A binder for the toxin MazF from Hyphomicrobiales had to solve a problem of mixed chemistry. The site placed leucine, isoleucine and phenylalanine side chains beside hydroxyl groups, backbone amides and an arginine. Covering nonpolar surface is generally favorable, but burying a polar group carries a cost unless a new partner replaces its hydrogen bonds to water.

The target sequence was: MKRGDIVIVALPGDLGKPRPALILQSDLFSETGSVVLVPITSTVVESMIRLTVQPKPGNGLRELSQIMTDRITTTGRVKVGQVIGRLDQETMQEVSKRLTLFLGLV

The starting design was a 94-residue minibinder: SDEVDFGDGVLTLEEAARFNRLLRRFHPELHPAVLAGEADEALFRRFGRIYKMFDRLDELAEGDSPETAAARREAHDLFKKLAAMIALYQEANS

Co-folded model of the target and the binder:
């Protein structure tokens, strides 16, 4: 799996229900026991930080979704399931802008 | 020293606290480098060592101490932010 991949993951606090997530982790750290990601939700809200994305064949999403850039998460690699798609480069650049704002790097 | 040596059993408060102190010292070095967009292979290697320590901390059995559990949560909170900053830094310099 690589930065920008959309995966299915079971996260704590989601009652074990699998959900899509975006891999954020630098590709330089591909051999780690844990993975850094952000969850993706179908519950779309107004937000200056979260990014709303349309379902596309390339990204594996089935409905209008929102990348939860305010919910950076670490989880064990064993909890990461199938890669279902990949975020396009333009959208990934927008995610990076939202993370920059969220982390106070402006 | 810039390294925490974890035991083989249950995570102790002292181990978690030492790791959190290491993470808090690394943050002010990383933050300006990310803002400047400057590549530094030594910085990536240091983070690689921190990542290995985090993975080891995360593997250790849960103790029943509320203080140790809180310190473990702090390690996750600090680490996830550093990992995200490293990823942004690599993207800017790739």
């Amino acid at each position: 799996m690589k930065r920008g991949d959309i995966v299915i993951v079971a996260l704590p606090g989601d009652l074990g229900k699998p959900r899509p997530a975006l891999i954020l982790q630098s590709d330089l750290f591909s051999e780690t026991g844990s993975v850094v990601l952000v969850p993706i939700t179908s519950t779309v809200v107004e937000s200056m930080i979260r990014l709303t994305v349309q379902p596309k064949p390339g990204n594996g999403l089935r409905e209008l979704s929102q990348i939860m850039t305010d919910r950076i998460t670490t989880t064990g690699r064993v909890k990461v399931g199938q890669v279902i798609g990949r975020l396009d480069q333009e959208t990934m650049q927008e995610v990076s802008k939202r993370l920059t704002l969220f982390l106070g790097l402006v | 020293s810039d390294e925490v040596d974890f035991g083989d059993g249950v995570l102790t408060l002292e181990e978690a606290a030492r790791f959190n102190r290491l993470l808090r010292r690394f943050h002010p070095e990383l933050h300006p480098a990310v803002l400047a967009g400057e590549a530094d292979e030594a910085l990536f290697r240091r983070f690689g060592r921190i990542y290995k320590m985090f993975d080891r901390l995360d593997e250790l059995a849960e103790g029943d101490s509320p203080e140790t559990a809180a310190a473990r949560r702090e390690a996750h909170d600090l680490f996830k932010k550093l990992a995200a900053m490293i990823a942004l830094y690599q993207e800017a310099n790739s």

All structures and all shifts in binding were computed, and none was checked by experiment. Each variant was compared with the template, the best design up to that point. Residues belong to the binder unless assigned to MazF or the target.

The first variant combined p.Phe54Tyr with p.Gln90Leu, and the predicted effect was strongly negative. In the template, Phe54 of helix 2 lay against target Thr74, while Gln90 of helix 3 hydrogen-bonded to target Ser26 and touched target Leu28. Leucine could not form that bond, and tyrosine added a hydroxyl to accommodate. The variant could not be placed reliably, and either replacement may have been responsible.

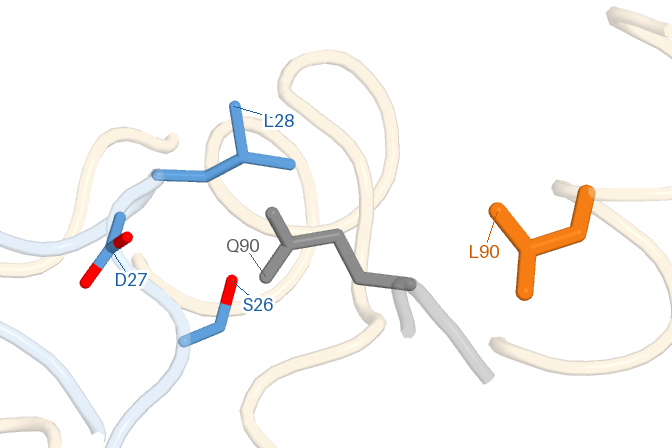
The p.Gln90Leu replacement is overlaid on the template's pose, with the old side chain gray, the new one orange, and MazF Ser26, Asp27 and Leu28 blue. These views use one predicted model apiece and draw its polar contacts as dashes; some don't hold up in repeat predictions, and the text doesn't count them.

Pairing p.Phe54Ser with p.Phe79His gave a large predicted loss. Phe54 and Phe79, the latter in helix 3, had both rested on target Thr74. Two more polar side chains probably weakened this nonpolar cover, although no dependable complex emerged to show how.

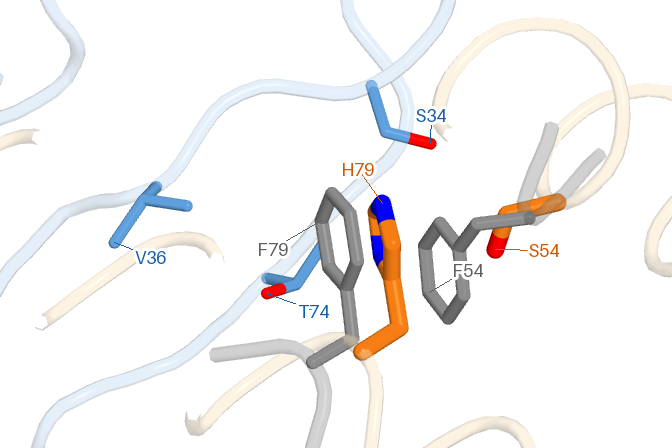
The p.Phe79His and p.Phe54Ser replacements appear with MazF Ser34, Val36 and Thr74.

With p.His31Gln and p.Leu88Asn, the design was much less likely to bind, by the model. Loop residue His31 had touched target Leu105, and Leu88 of helix 3 had met target Ser96 and Leu99. Short, polar asparagine was plausibly a poor neighbor for a leucine, but the new arrangement was uncertain and the two effects could not be separated.

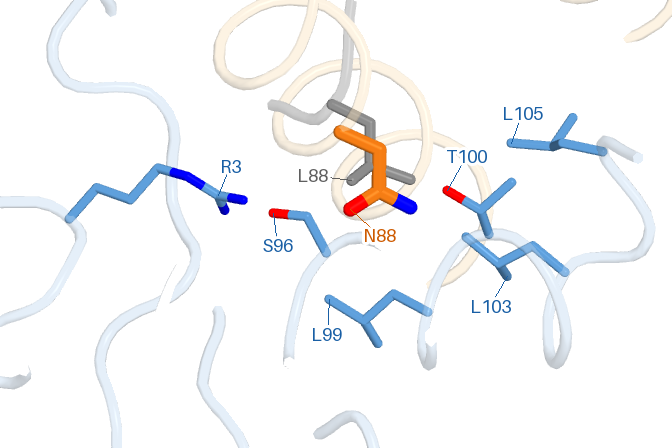
Superimposed on the template's pose, p.Leu88Asn is shown near MazF Ser96, Leu99 and Leu103.

The single replacement p.Lys80Ala came out far ahead in the prediction. Lys80 of helix 3 had touched target Ile72 and hydrogen-bonded to its backbone. Alanine kept the contact without the bond. Elsewhere, Ala84 reached target Ile72, Phe54 met target Ser34, and Asp58 hydrogen-bonded to that serine, while Tyr51 lost its packing against target Gln25 and Met85 left target Leu105. Removing a long, charged side chain may have let the helices settle more favorably. This variant became the template.

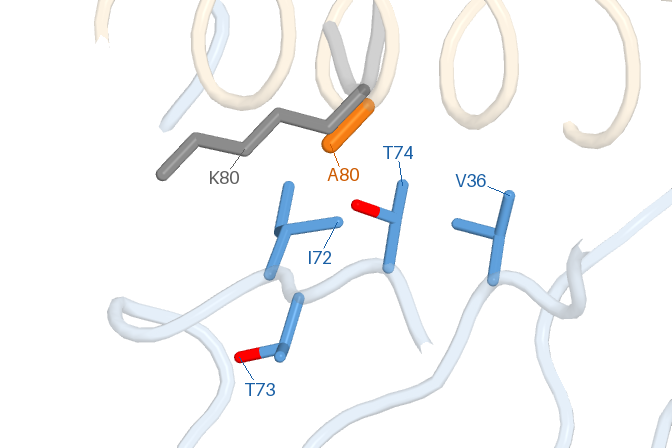
The p.Lys80Ala replacement is drawn beside MazF Val36, Ile72, Thr73 and Thr74.

A variant carrying p.His76Tyr and p.Glu91Met, both in helix 3, ranked far lower. His76 had hydrogen-bonded to target Thr74, and Glu91 had formed a salt bridge with target Arg3 and a hydrogen bond with target Ser96. No trustworthy binding geometry remained. Methionine's lack of charge was one possible cause, and tyrosine's greater bulk another.

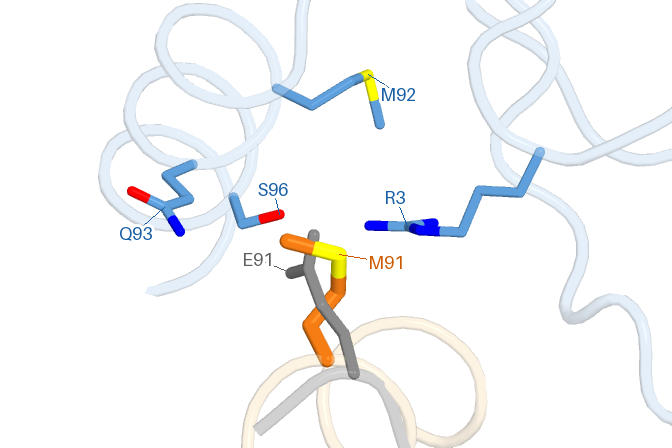
MazF Arg3, Met92, Gln93 and Ser96 are shown around p.Glu91Met.

The loop replacement p.His31Tyr produced a predicted loss. In this template, His31 hydrogen-bonded to the backbone of target Gly104 and touched target Leu105. Tyrosine preserved both interactions and also lay against that glycine, so the contacts did not explain the decline.

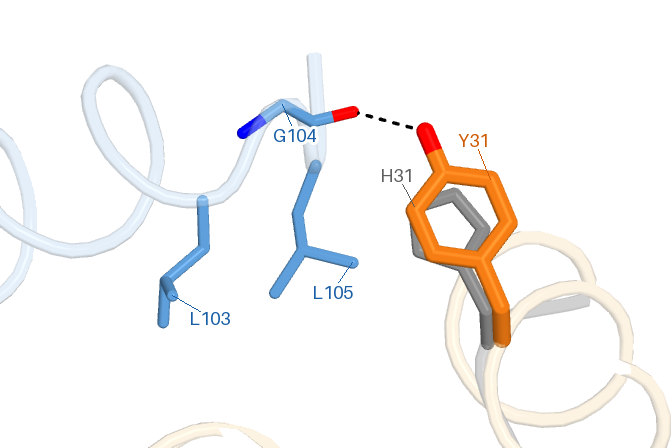
The p.His31Tyr replacement appears beside MazF Leu103, Gly104 and Leu105.

Together, p.Lys81Ile and p.Ala84Val in helix 3 produced a predicted gain. Ile81 touched target Leu103 as lysine had, but without a charge. Where Ala84 had reached only target Ile72, valine met target Leu24, Ile72, Leu99 and Leu103. Pro32 and Met85 took over from His31 and Val34 at target Leu105, and His31 lost its bond to target Gly104. Fuller coverage of the aliphatic patch was a likely explanation, though neither replacement was tested alone. Both were carried forward with Ala80 in the new template.

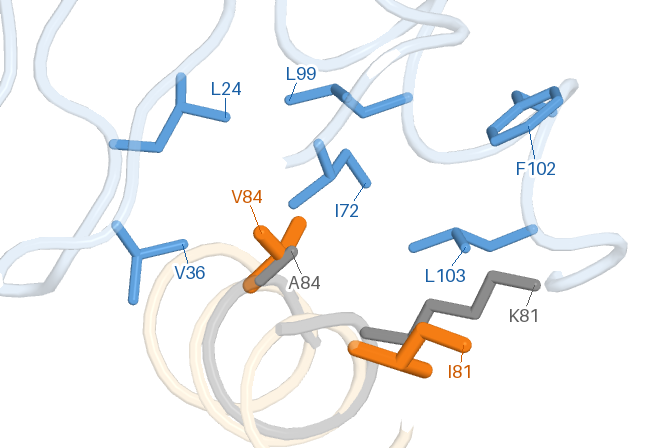
The p.Ala84Val and p.Lys81Ile replacements are shown among MazF Leu24, Ile72, Leu99 and Leu103.

The combination of p.His31Tyr and p.Tyr51Gln fell far behind in the prediction. Tyr51 of helix 2 had lain against target Phe29, Thr32 and Ser34, hydrogen-bonding to the threonine and to the serine's backbone. Glutamine still touched the first two but made neither bond, suggesting that the ring's reach and hydroxyl mattered. Tyr31 met target Leu105, whereas Pro32 lost that contact and Val84 lost target Leu99. Glu91 regained its salt bridge, but this did not compensate, and the loop replacement may have shared the blame.

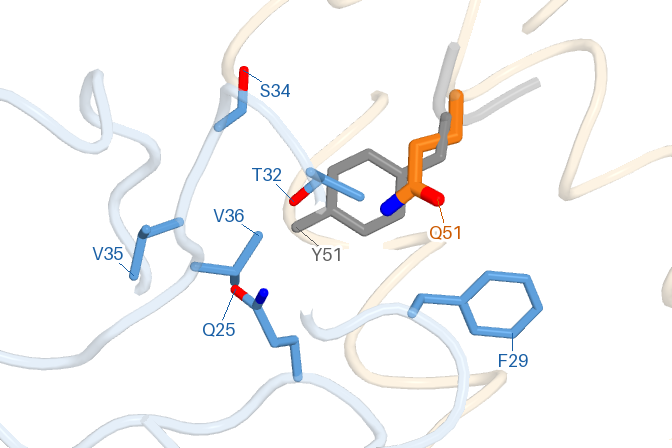
The p.Tyr51Gln replacement is drawn with MazF Gln25, Phe29, Thr32 and Ser34.

For p.Phe79Tyr with p.Ala87His, the predicted effect was sharply negative. Phe79 had covered target Thr74, and Ala87 of helix 3 had fitted against target Arg3, Gln25 and Ser26. A histidine ring may have crowded a space suited to a methyl group, or the tyrosine hydroxyl may have lacked a partner. The modelled complex was too uncertain to distinguish these possibilities.

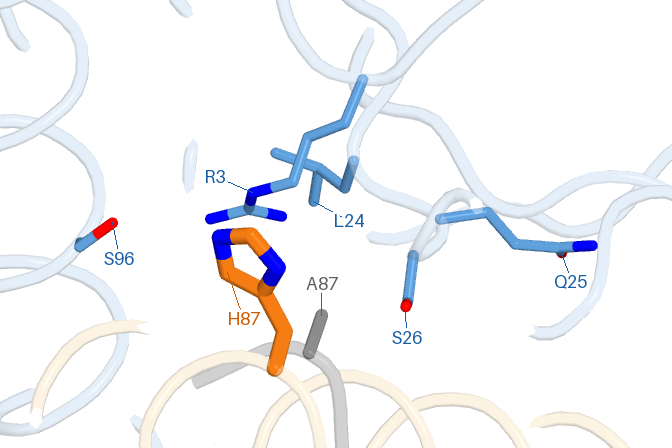
MazF Arg3, Gln25 and Ser26 are shown near p.Ala87His.

Applied alone to the template containing Ile81 and Val84, p.His31Tyr ranked far lower. His31 had only grazed target Gly104, yet with tyrosine the binder had no reliable placement. So slight a contact did not account for the result. The penalty was larger than on the earlier template, suggesting that it depended on the surrounding residues.

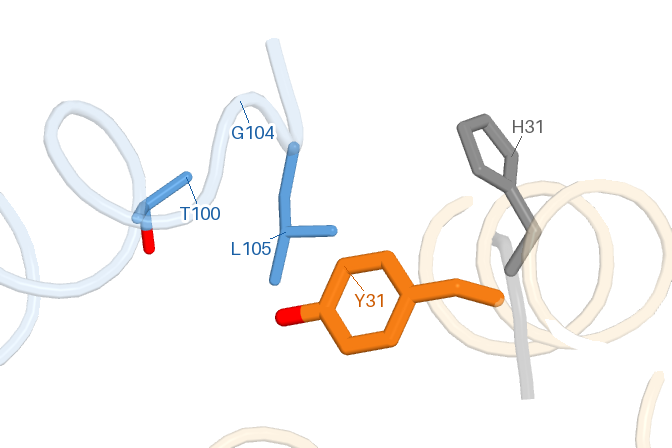
The p.His31Tyr replacement is shown with MazF Thr100, Gly104 and Leu105.

Introducing p.Leu13Asp and p.Pro32Ala led to a large predicted loss. Leu13 of helix 1 had made no persistent contact with MazF, whereas loop residue Pro32 had rested on target Leu105. The variant's position on the target was unresolved. Aspartate might have disturbed the binder's own fold, and removing proline might have loosened the loop.

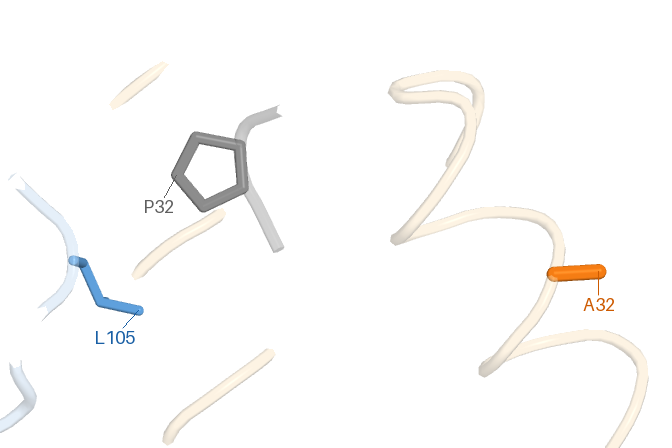
Overlaid on the template's pose, p.Pro32Ala appears beside MazF Leu105.

By the model, p.Ala87Glu made the design much less likely to bind. Glutamate kept alanine's contacts with target Gln25 and Ser26, exchanged target Arg3 for target Phe29, and hydrogen-bonded to the serine's side chain and backbone. His31 also gained bonds to the target backbone. However, Pro32 lost its packing against target Leu105, Phe44 against target Leu28, and Tyr51 against target Ser34. Fitting a larger, charged group here probably cost more than the new bonds returned.

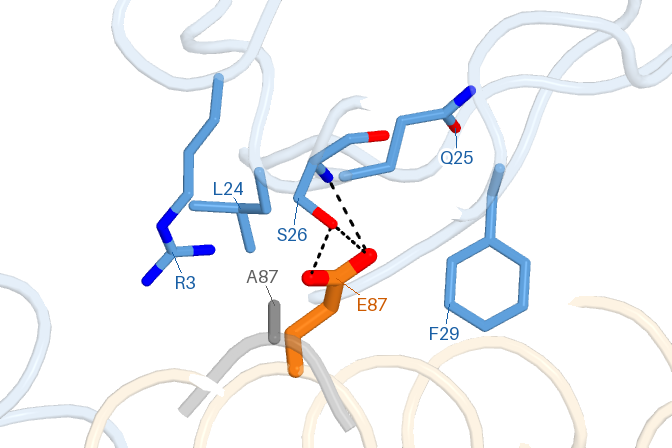
The p.Ala87Glu replacement is drawn among MazF Arg3, Gln25, Ser26 and Phe29.

The replacement p.Arg45Gln left the prediction essentially unchanged. Neither side chain at this helix 2 position made lasting contact with MazF, which was consistent with the charge mattering little. The template was retained.

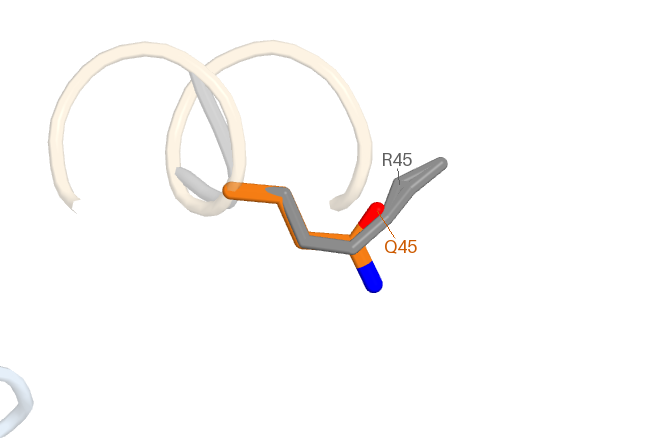
The p.Arg45Gln replacement is shown with no MazF residue near enough to draw.

The p.Phe47Tyr variant came out far behind in the prediction. Both rings at this helix 2 position lay against target Phe29. However, Phe44 lost target Leu28, and His31, Val34 and Leu35 replaced Pro32 at target Leu105. The added hydroxyl may have been poorly accommodated at a nonpolar contact, although the contacts alone did not establish this.

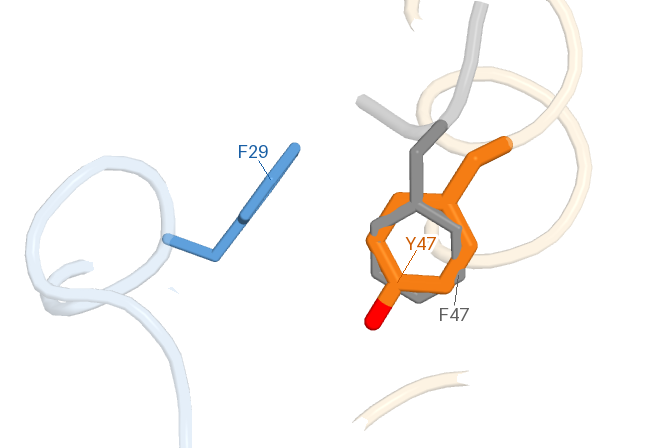
The p.Phe47Tyr replacement appears next to MazF Phe29.

A large predicted loss followed p.Gly48Ala and p.Phe54Leu in helix 2. Position 48 only brushed target Phe29, before and after. Phe54 had covered target Ser34 and Thr74, but leucine scarcely reached them. Pro32 also left target Leu105, and new contacts from His76 and Glu91 did not make up the difference. Loss of the broad ring was a plausible cause, though the added methyl group could not be excluded.

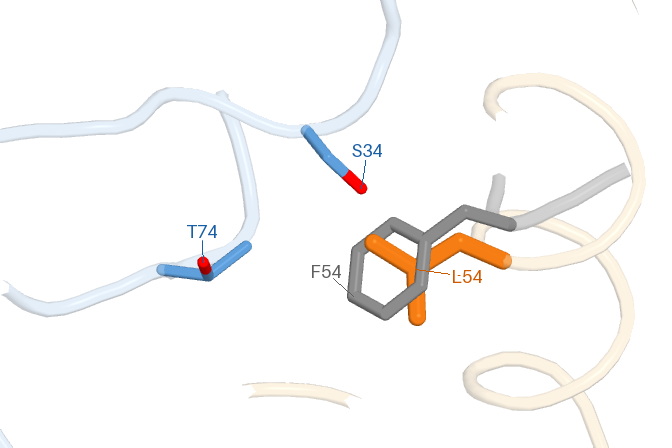
MazF Ser34 and Thr74 are drawn beside p.Phe54Leu.

Combining p.His31Tyr with p.Arg45Gln had a strongly negative predicted effect. His31 had been at the fringe of target Gly104, and Arg45 had had no steady partner on MazF, yet the variant yielded no credible complex. The results for each replacement alone pointed to tyrosine as the likely cause.

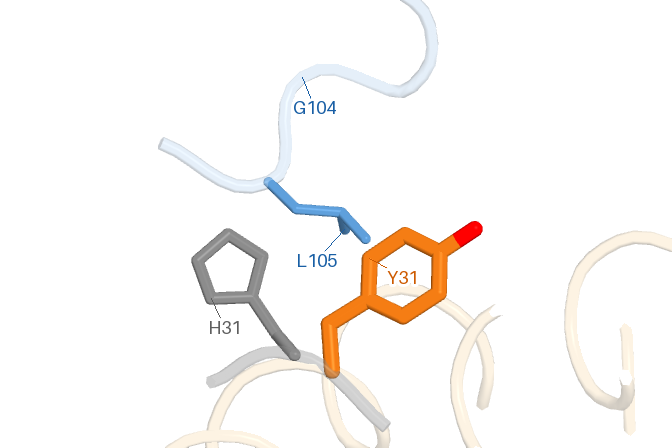
The p.His31Tyr replacement is drawn near MazF Gly104 and Leu105.

The best design overall carried p.Lys80Ala, p.Lys81Ile and p.Ala84Val. It ranked far higher than the starting design, and its interface was predicted with confidence.

Its sequence was: SDEVDFGDGVLTLEEAARFNRLLRRFHPELHPAVLAGEADEALFRRFGRIYKMFDRLDELAEGDSPETAAARREAHDLFAILAVMIALYQEANS

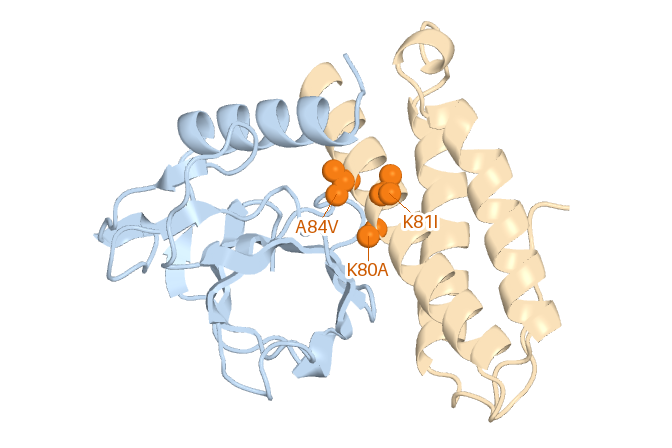
The whole final complex shows MazF in pale blue and the binder in pale orange, with the side chains changed by p.Lys80Ala, p.Lys81Ile and p.Ala84Val as orange spheres.

The predictions favored an uncharged, aliphatic stretch of helix 3 facing target Leu24, Ile72, Leu99 and Leu103, with small Ala80 and the branched pair Ile81 and Val84. They favored keeping phenylalanine at position 47 against target Phe29, and alanine at position 87 beside target Gln25 and Ser26. Paired replacements gave less direct support for the rings of Phe54 and Phe79 over target Thr74, nonpolar Pro32 and Leu88, and the hydrogen bonds of Tyr51, Gln90 and Glu91. The predictions disfavored lysine at position 80, tyrosine at 31 or 47, and a bulky or charged residue at 87, even one that added hydrogen bonds.